The target is gamma-glutamylcyclotransferase from Arcticibacter tournemirensis. Its binding site combines a helical patch rich in aromatic side chains with neighbouring loops and strands, and carries several acidic residues.

Target sequence: MKENFLFIYGSLLTPSNPFGAYLMENSTLWSKGCIKGTLYDTGDYPAAIYDTASPNLVHGSIYELGPNRHDIFKVLDEYEGFNEDHLESSEFIRCECEVLAGNEVKICWTYVYNRSYVHLPAIPSGDYILYKKG

Starting minibinder, 91 residues: QDEVDRAFRSIERLAREVERALRGRGGRSRRELLELQYDIIKAKKKISMARHEREIARGGRSSRREAQRELRRLRRKWLELLFAVRMELRQ

Modelled complex:
């Protein structure tokens, strides 16, 4: 399925990150949202595990992509370490997730973690921006 | 001290020279300096990764896991720096 929406929950939310600035300059903020799952701290950036059975939420923002979405994915896939030809070696996987936006569910592309997380601290709020302030 | 460490010191010296030139608006065009800066950052990334790969090869399991984690963190940092310079060049 070729969805036009991207859900971002981590480093790309900040304009001081040049990849975040790139996304913001080349797409339109649609809404805030969240996915069911758990957010972990890798040390320098967050990592989300998507799990529709989870009691926890990961908070972020939904961006609407335009006709340049393939260029955007090419840029962001490299940054996130997603290689669709070598899934096992990918640090994050870009996949479709159910994103809760108010009373709606929107299917969005999301970069979800593809490494062991058992040793990583959880971020209890599921909100990376709030976590960095605290 | 081995060849990787010497290469790292040499590239750091060159990086500082280019940074000074960018601040001083020297005789070279800004675009030429940014292109050189881009190449320098690529070289620093390569040398830095080689240093960490050496540590991975020498270490036990704990030391190896820590070096691999640091390698992933550095990869993202280097990509951010390279992308920032690339976007400035498009201006």

The binder meets the target with its third helix. Binder L79, F83 and A84 lie against the patch formed by target P18, F19, Y22, V75 and Y79, while a run of arginines faces target D44, E78, E80 and E91. All structures and binding outcomes here are computed predictions, not experimental measurements.

## Candidate 1

R25A changes a binder loop residue with no stable target contact. R76Q replaces an arginine that rests against target Y45 and Y79 and forms a salt bridge with target E80. The modelled interface deteriorates sharply, and the binder cannot be placed reliably. Neutral glutamine cannot keep the salt bridge, a plausible cause, although R25A may contribute.

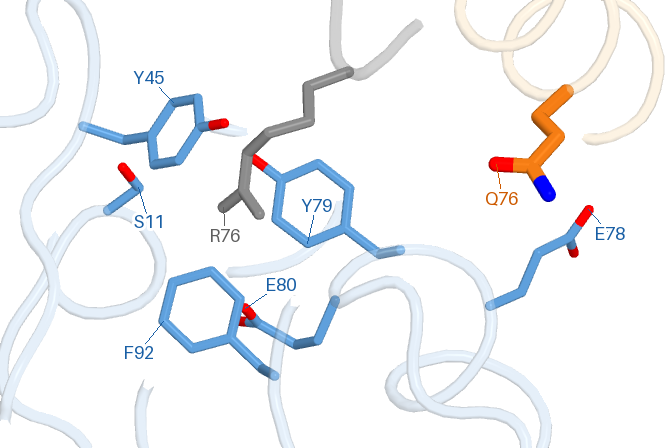
R76Q on the earlier pose near target Y45, Y79 and E80, with the old side chain gray, the new one orange and target residues blue. Throughout, dashed lines are the polar contacts of just the one model drawn; some don't hold up in repeat predictions, and the text doesn't count them.

## Candidate 2

R76D reverses that arginine's charge, and L79V shortens a leucine touching target F19, E78 and Y79. The result is a large deterioration, with no dependable binding arrangement predicted. Aspartate probably repels target E80, and valine may not reach as far into the patch.

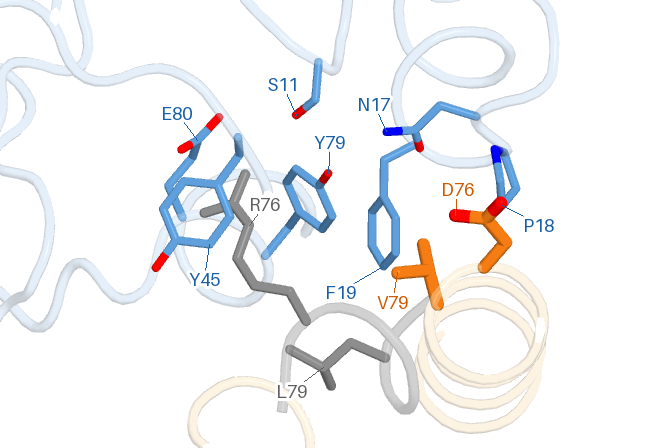
L79V and R76D beside target F19, Y45, Y79 and E80.

## Candidate 3

R69K, L79V, E80L and F83L all lie in the third helix. Binder R69 grazes target H119 and the others cover the aromatic patch, where binder E80 hydrogen-bonds to target N17 and Y79. The modelled interface deteriorates so far that no clear placement remains. Losing both hydrogen bonds and hydrophobic bulk may be responsible.

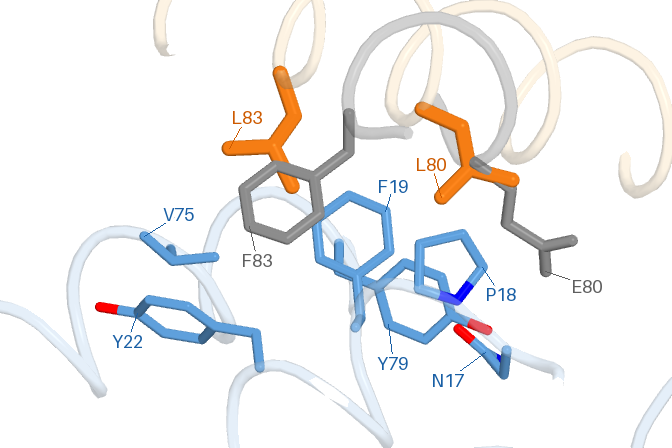
E80L and F83L among target N17, P18, F19, Y22, V75 and Y79.

## Candidate 4

I56A, in the second helix, and E66A and L71V, in the third, change residues without lasting target contacts. R73K replaces an arginine salt-bridged to target D44. The modelled interface improves, and all four changes carry forward. Binder K73 lies against target D44 and Y45, while binder K77 takes up a salt bridge to D44. This sharing of the loop may help, though no single change is isolated.

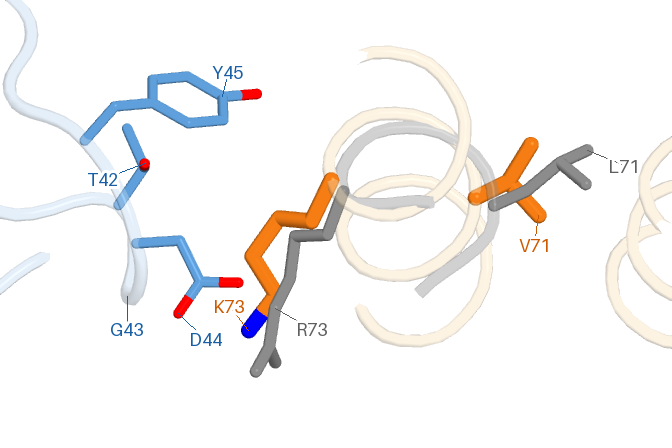
R73K and L71V with target T42, G43, D44 and Y45.

## Candidate 5

R65E changes a third-helix residue that brushes target H119, and K77R replaces the new partner of target D44. Against the best design so far, the modelled interface deteriorates greatly. Binder E65 only skims target S116 and H119, and R77 holds no contact. The lost salt bridge and extra negative charge near an acidic site could both matter.

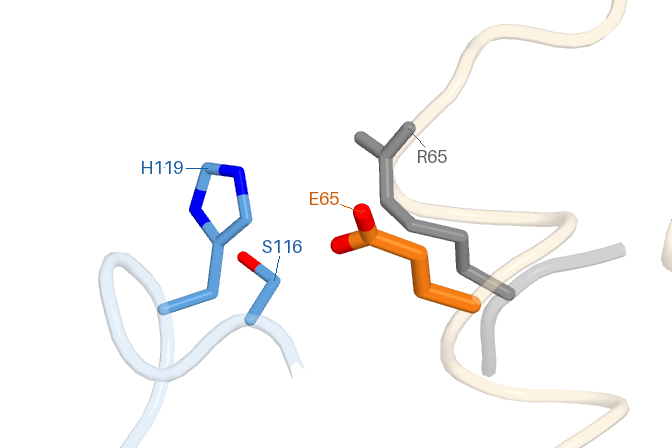
R65E near target S116 and H119.

## Candidate 6

This candidate combines K73R, R76E, F83L and R90K. Binder K73 touches target D44 and Y45, F83 covers the aromatic patch, and R76 and R90 pair with target E80 and E25. A large deterioration follows, and the modelled binder shifts position.

Binder R73 and E76 disengage, and R69 and R72 lose target L120 and E91. Binder L83 keeps the patch, K90 hydrogen-bonds to target N26, and binder E35 and K45 find salt bridges to target K74 and E78. Charge reversal at 76 may drive the shift, and the new contacts evidently do not compensate.

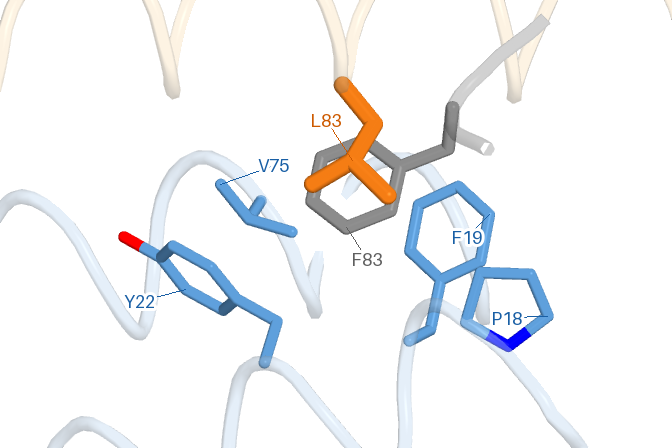
F83L against target P18, F19, Y22 and V75.

## Candidate 7

R65S and F83L alter the light touch on target H119 and the cover over the patch. R72Q and K77Y replace the salt-bridge partners of target E91 and D44. The modelled interface deteriorates severely, leaving the binder's position uncertain. Removing three positive charges likely spoils the match to this acidic surface.

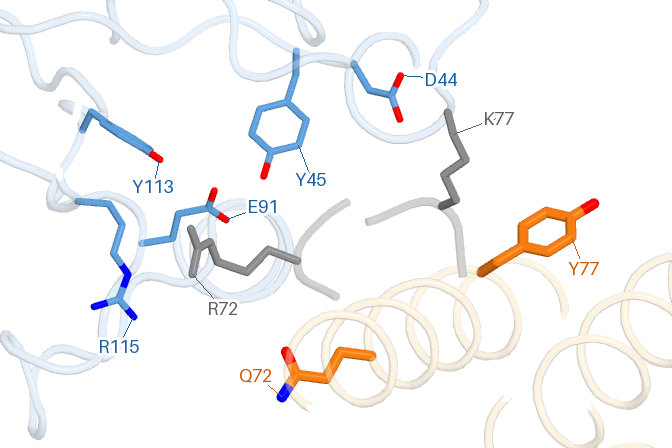
R72Q and K77Y on the earlier pose, near target D44, E91 and R115.

## Candidate 8

S63R changes a third-helix residue with no regular target partner, and R69L replaces an arginine resting on target L120. Here the modelled interface improves, and both changes are kept. Binder R63 stays free, but L69 settles against target T42. Binder K73 gains a hydrogen bond to the T42 backbone, and binder R65 presses on target H119. A compact, nonpolar leucine may let the helix sit more snugly on the loop, though S63R could contribute.

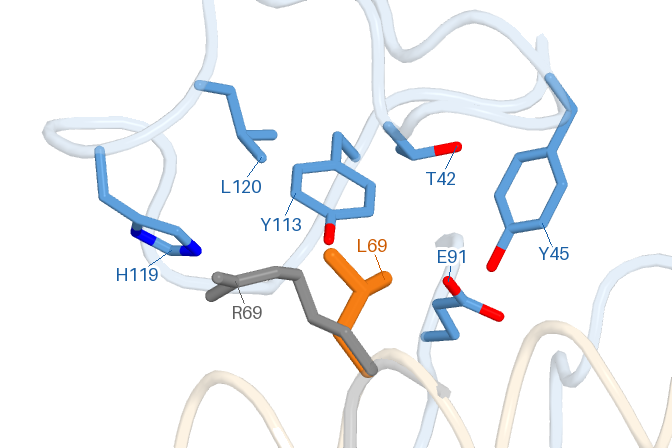
R69L with target T42, Y45, H119 and L120.

## Candidate 9

R65N and K73T change the residues touching target H119 and the loop from T42 to Y45. R75Y replaces a hydrogen-bond donor to the backbone of target E78. The modelled interface deteriorates markedly. Binder N65 loses contact, T73 retains only target D44, Y75 just grazes target E78, and binder M87 leaves target Y22. Long, flexible donors probably reach these backbone groups more easily.

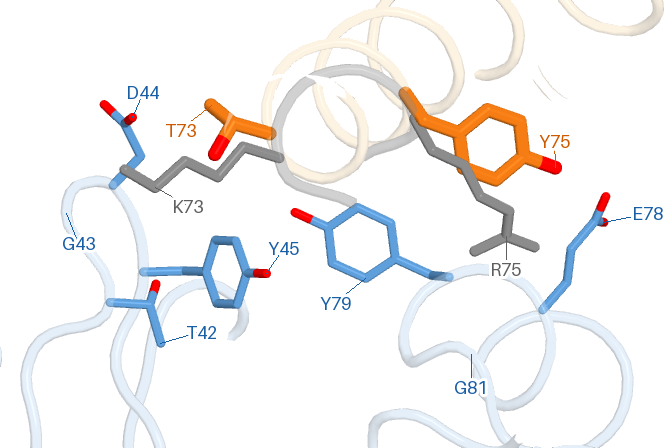
K73T and R75Y near target T42, D44, Y45 and E78.

## Candidate 10

R72K, R76N and R90Q replace arginines paired with target E91, E80 and E25, respectively. Deterioration is severe, and no convincing complex is predicted. Two of the three salt bridges become impossible, which may be the reason; lysine keeps its charge but offers fewer hydrogen bonds.

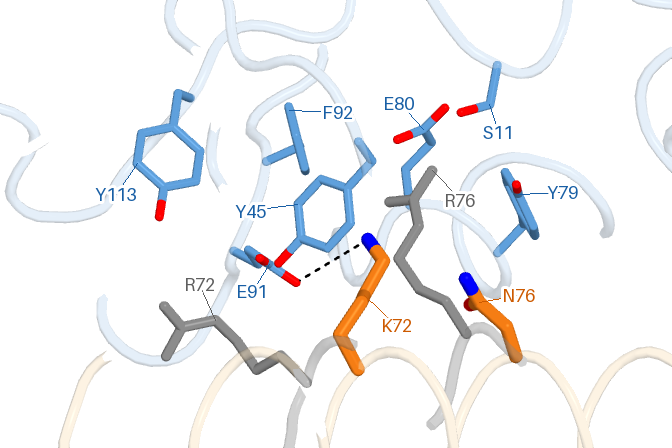
R72K and R76N beside target Y45, Y79, E80 and E91.

## Candidate 11

R72H and R76H change the partners of target E91 and E80. On the aromatic patch, binder E80M replaces a hydrogen-bonding side chain and F83W enlarges a ring. The modelled interface deteriorates heavily, with no reliable placement. Short, mostly neutral histidines likely substitute poorly for arginines, and tryptophan might crowd the patch.

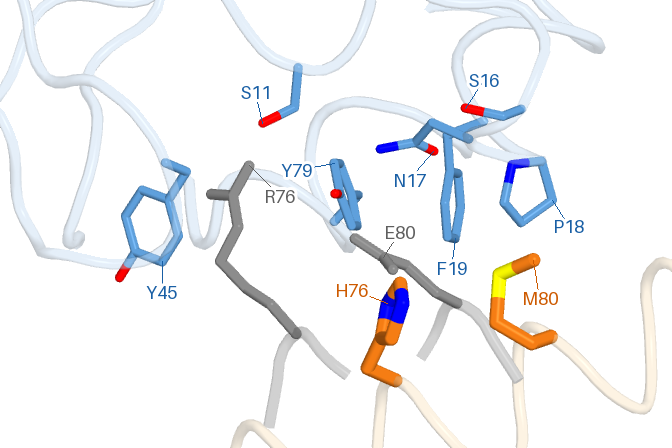
R76H and E80M on the earlier pose, near target N17, F19, Y45 and Y79.

## Candidate 12

R65Q, R75E, R76Q and R90N remove arginines that contact target H119, E78, E80 and E25, in that order. The modelled interface deteriorates drastically, and the binder finds no settled position. So much lost positive charge plausibly weakens attraction to the target's glutamates.

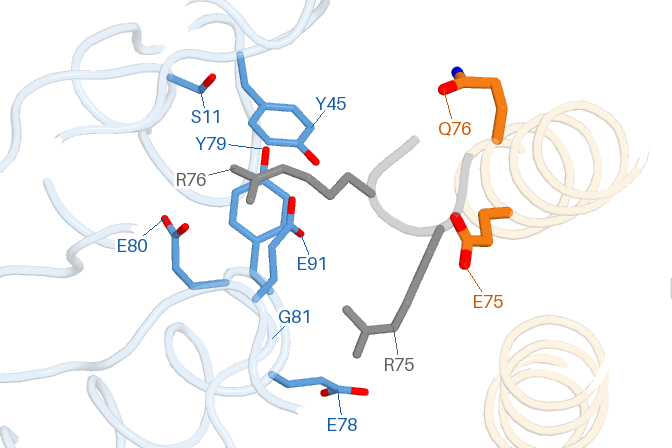
R76Q and R75E on the earlier pose, beside target Y45, E78, Y79 and E80.

## Candidate 13

R65E replaces the arginine on target H119, and A84G removes a methyl group resting on target P18. This brings a large deterioration of the modelled interface. Both new residues make only faint contact, while binder K73 loses target Y45 and binder L79 loses target E78. Glycine may loosen the helix, and an added acid may again suit the site poorly.

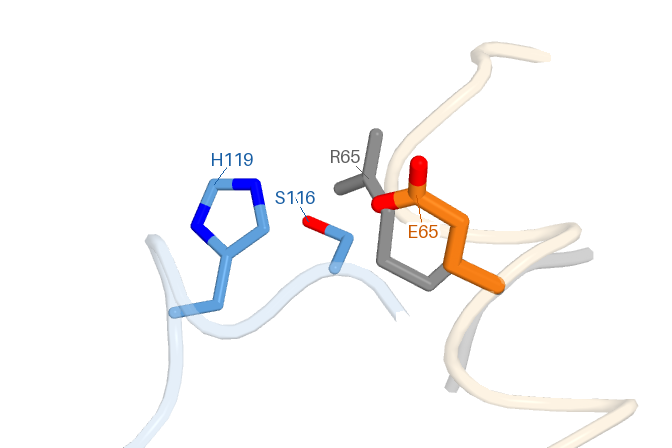
R65E beside target S116 and H119.

## Candidate 14

R25G lies in a binder loop, and I40F and R54V in the second helix; none of the old residues touches the target consistently. The modelled interface improves, making this the best design so far. The new residues also stay clear of the target. Binder M87 gains contact with target P18, and binder R65 leaves target H119. An effect through the binder's fold is possible, but the contacts do not explain the gain.

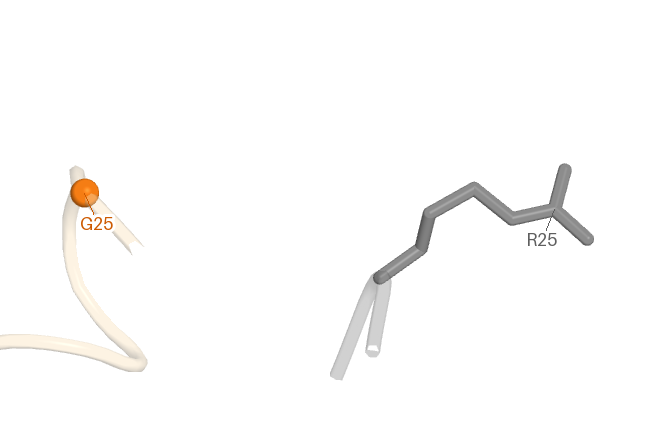
R25G, with the old binder laid onto the new pose and no target residue nearby.

## Candidate 15

The changes are R65N, L69I, R72E and K73T. Binder R65 now touches target S116, L69 and K73 hold the target's T42 loop, and R72 bonds to target E91 and Y113 beside target R115. The modelled interface deteriorates steeply.

Binder I69 keeps target T42, but N65 scarcely reaches target S116 and T73 touches only target D44. Binder E72 pairs with target R115 while sitting close to negative E91. Binder R76 loses a hydrogen bond to target Y79, and binder A84 and M87 leave target P18. The new salt bridge seems too little to offset the repulsion and lost contacts.

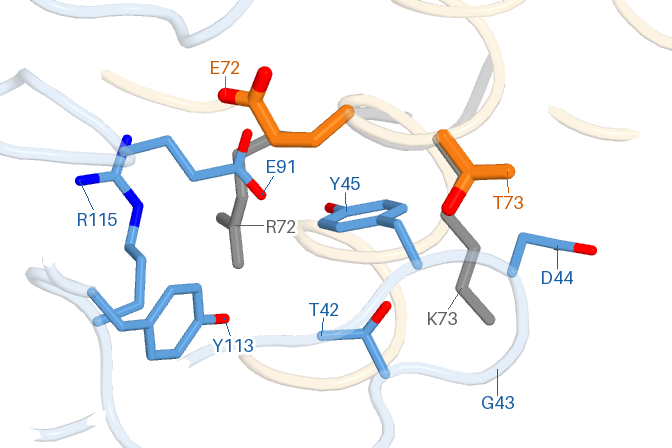
R72E and K73T with target T42, D44, E91, Y113 and R115.

## Candidate 16

D2S, in the first helix, joins S48E and A50L in the second, all at positions without stable target contacts. The modelled interface deteriorates, though less steeply than with the previous candidate. The new residues find no partners, binder L69 and K73 lose packing against target T42, and binder R72 loses its hydrogen bond to target Y113. Altered packing between the binder's helices might be the link.

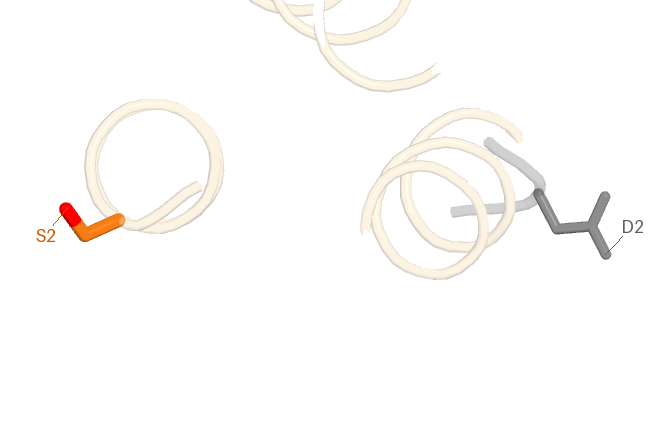
D2S, with the old binder overlaid on the new pose and no target residue in range.

## Candidate 17

F8A and S29D change residues in the first and second helices, neither engaged with the target. The modelled interface deteriorates greatly. Both positions remain out of contact; binder R65 regains target H119, and binder R72 loses its bond to target Y113. These small differences hardly explain the result, but removing a large phenylalanine could unsettle the fold.

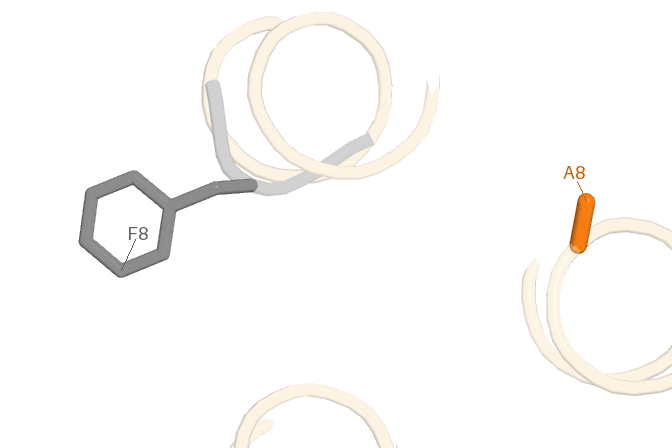
F8A, with the old binder laid onto the new pose and no target residue close enough to draw.

## Candidate 18

A57S sits in a binder loop, and A67V and K77R in the third helix. None of the old residues, including K77 by now, holds a steady target contact. The deterioration in the modelled interface is large. Binder R77 brushes target D44 and the other two stay free, so the contacts offer no clear explanation.

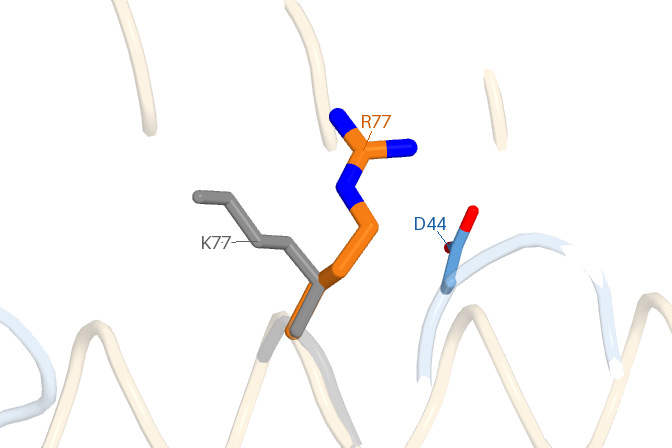
K77R near target D44.

## Candidate 19

R65N and R72H change the residues against target S116 and E91, while K73R and R75E replace the donors to the backbones of target T42 and E78. The modelled interface deteriorates sharply, and no trustworthy placement emerges. Lost positive charge and disrupted hydrogen bonds are likely contributors.

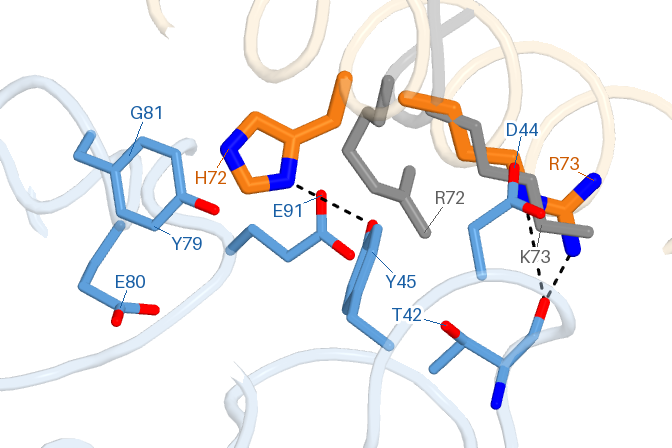
R72H and K73R among target T42, D44, Y45 and E91.

## The resulting design

Candidate 14 is the best overall: QDEVDRAFRSIERLAREVERALRGGGGRSRRELLELQYDFIKAKKKISMARHEVEAARGGRSRRRAAQLEVRKLRRKWLELLFAVRMELRQ

It carries R25G, I40F, R54V, I56A, S63R, E66A, R69L, L71V and R73K. Its interface is confidently predicted and much improved over the start.

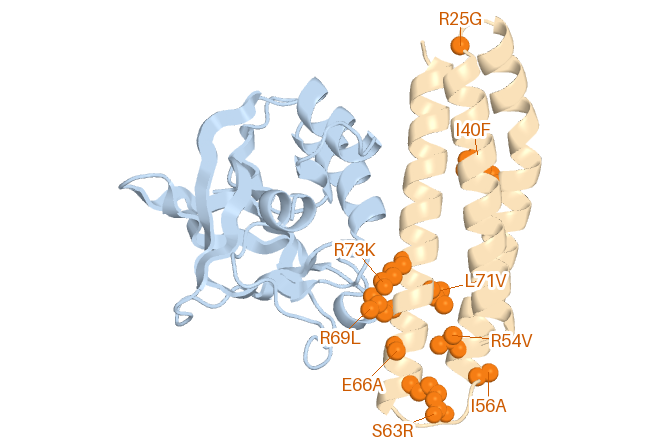
The final complex, with the target pale blue, the binder pale orange and side chains that differ from the start as orange spheres.

The predictions favor a helix with long, positive side chains followed by a mostly hydrophobic stretch. Binder R76 lies against target Y45 and Y79 and pairs with target E80, while binder R72 reaches target E91 and Y113. Binder R75 and K73 donate hydrogen bonds to the backbones of target E78 and T42, with nonpolar L69 also resting on T42. Binder L79, F83, A84 and M87 cover the target patch around P18 and F19, where binder E80 adds a hydrogen bond to target Y79.

They disfavor neutral or acidic replacements at binder positions 65, 72, 75 and 76, threonine at 73, arginine at 77, and smaller side chains at 79, 83 and 84. Because changes always come in groups, these are patterns rather than isolated effects. Changes away from the target also move the predictions in both directions, so the residues supporting the binding helix deserve care too.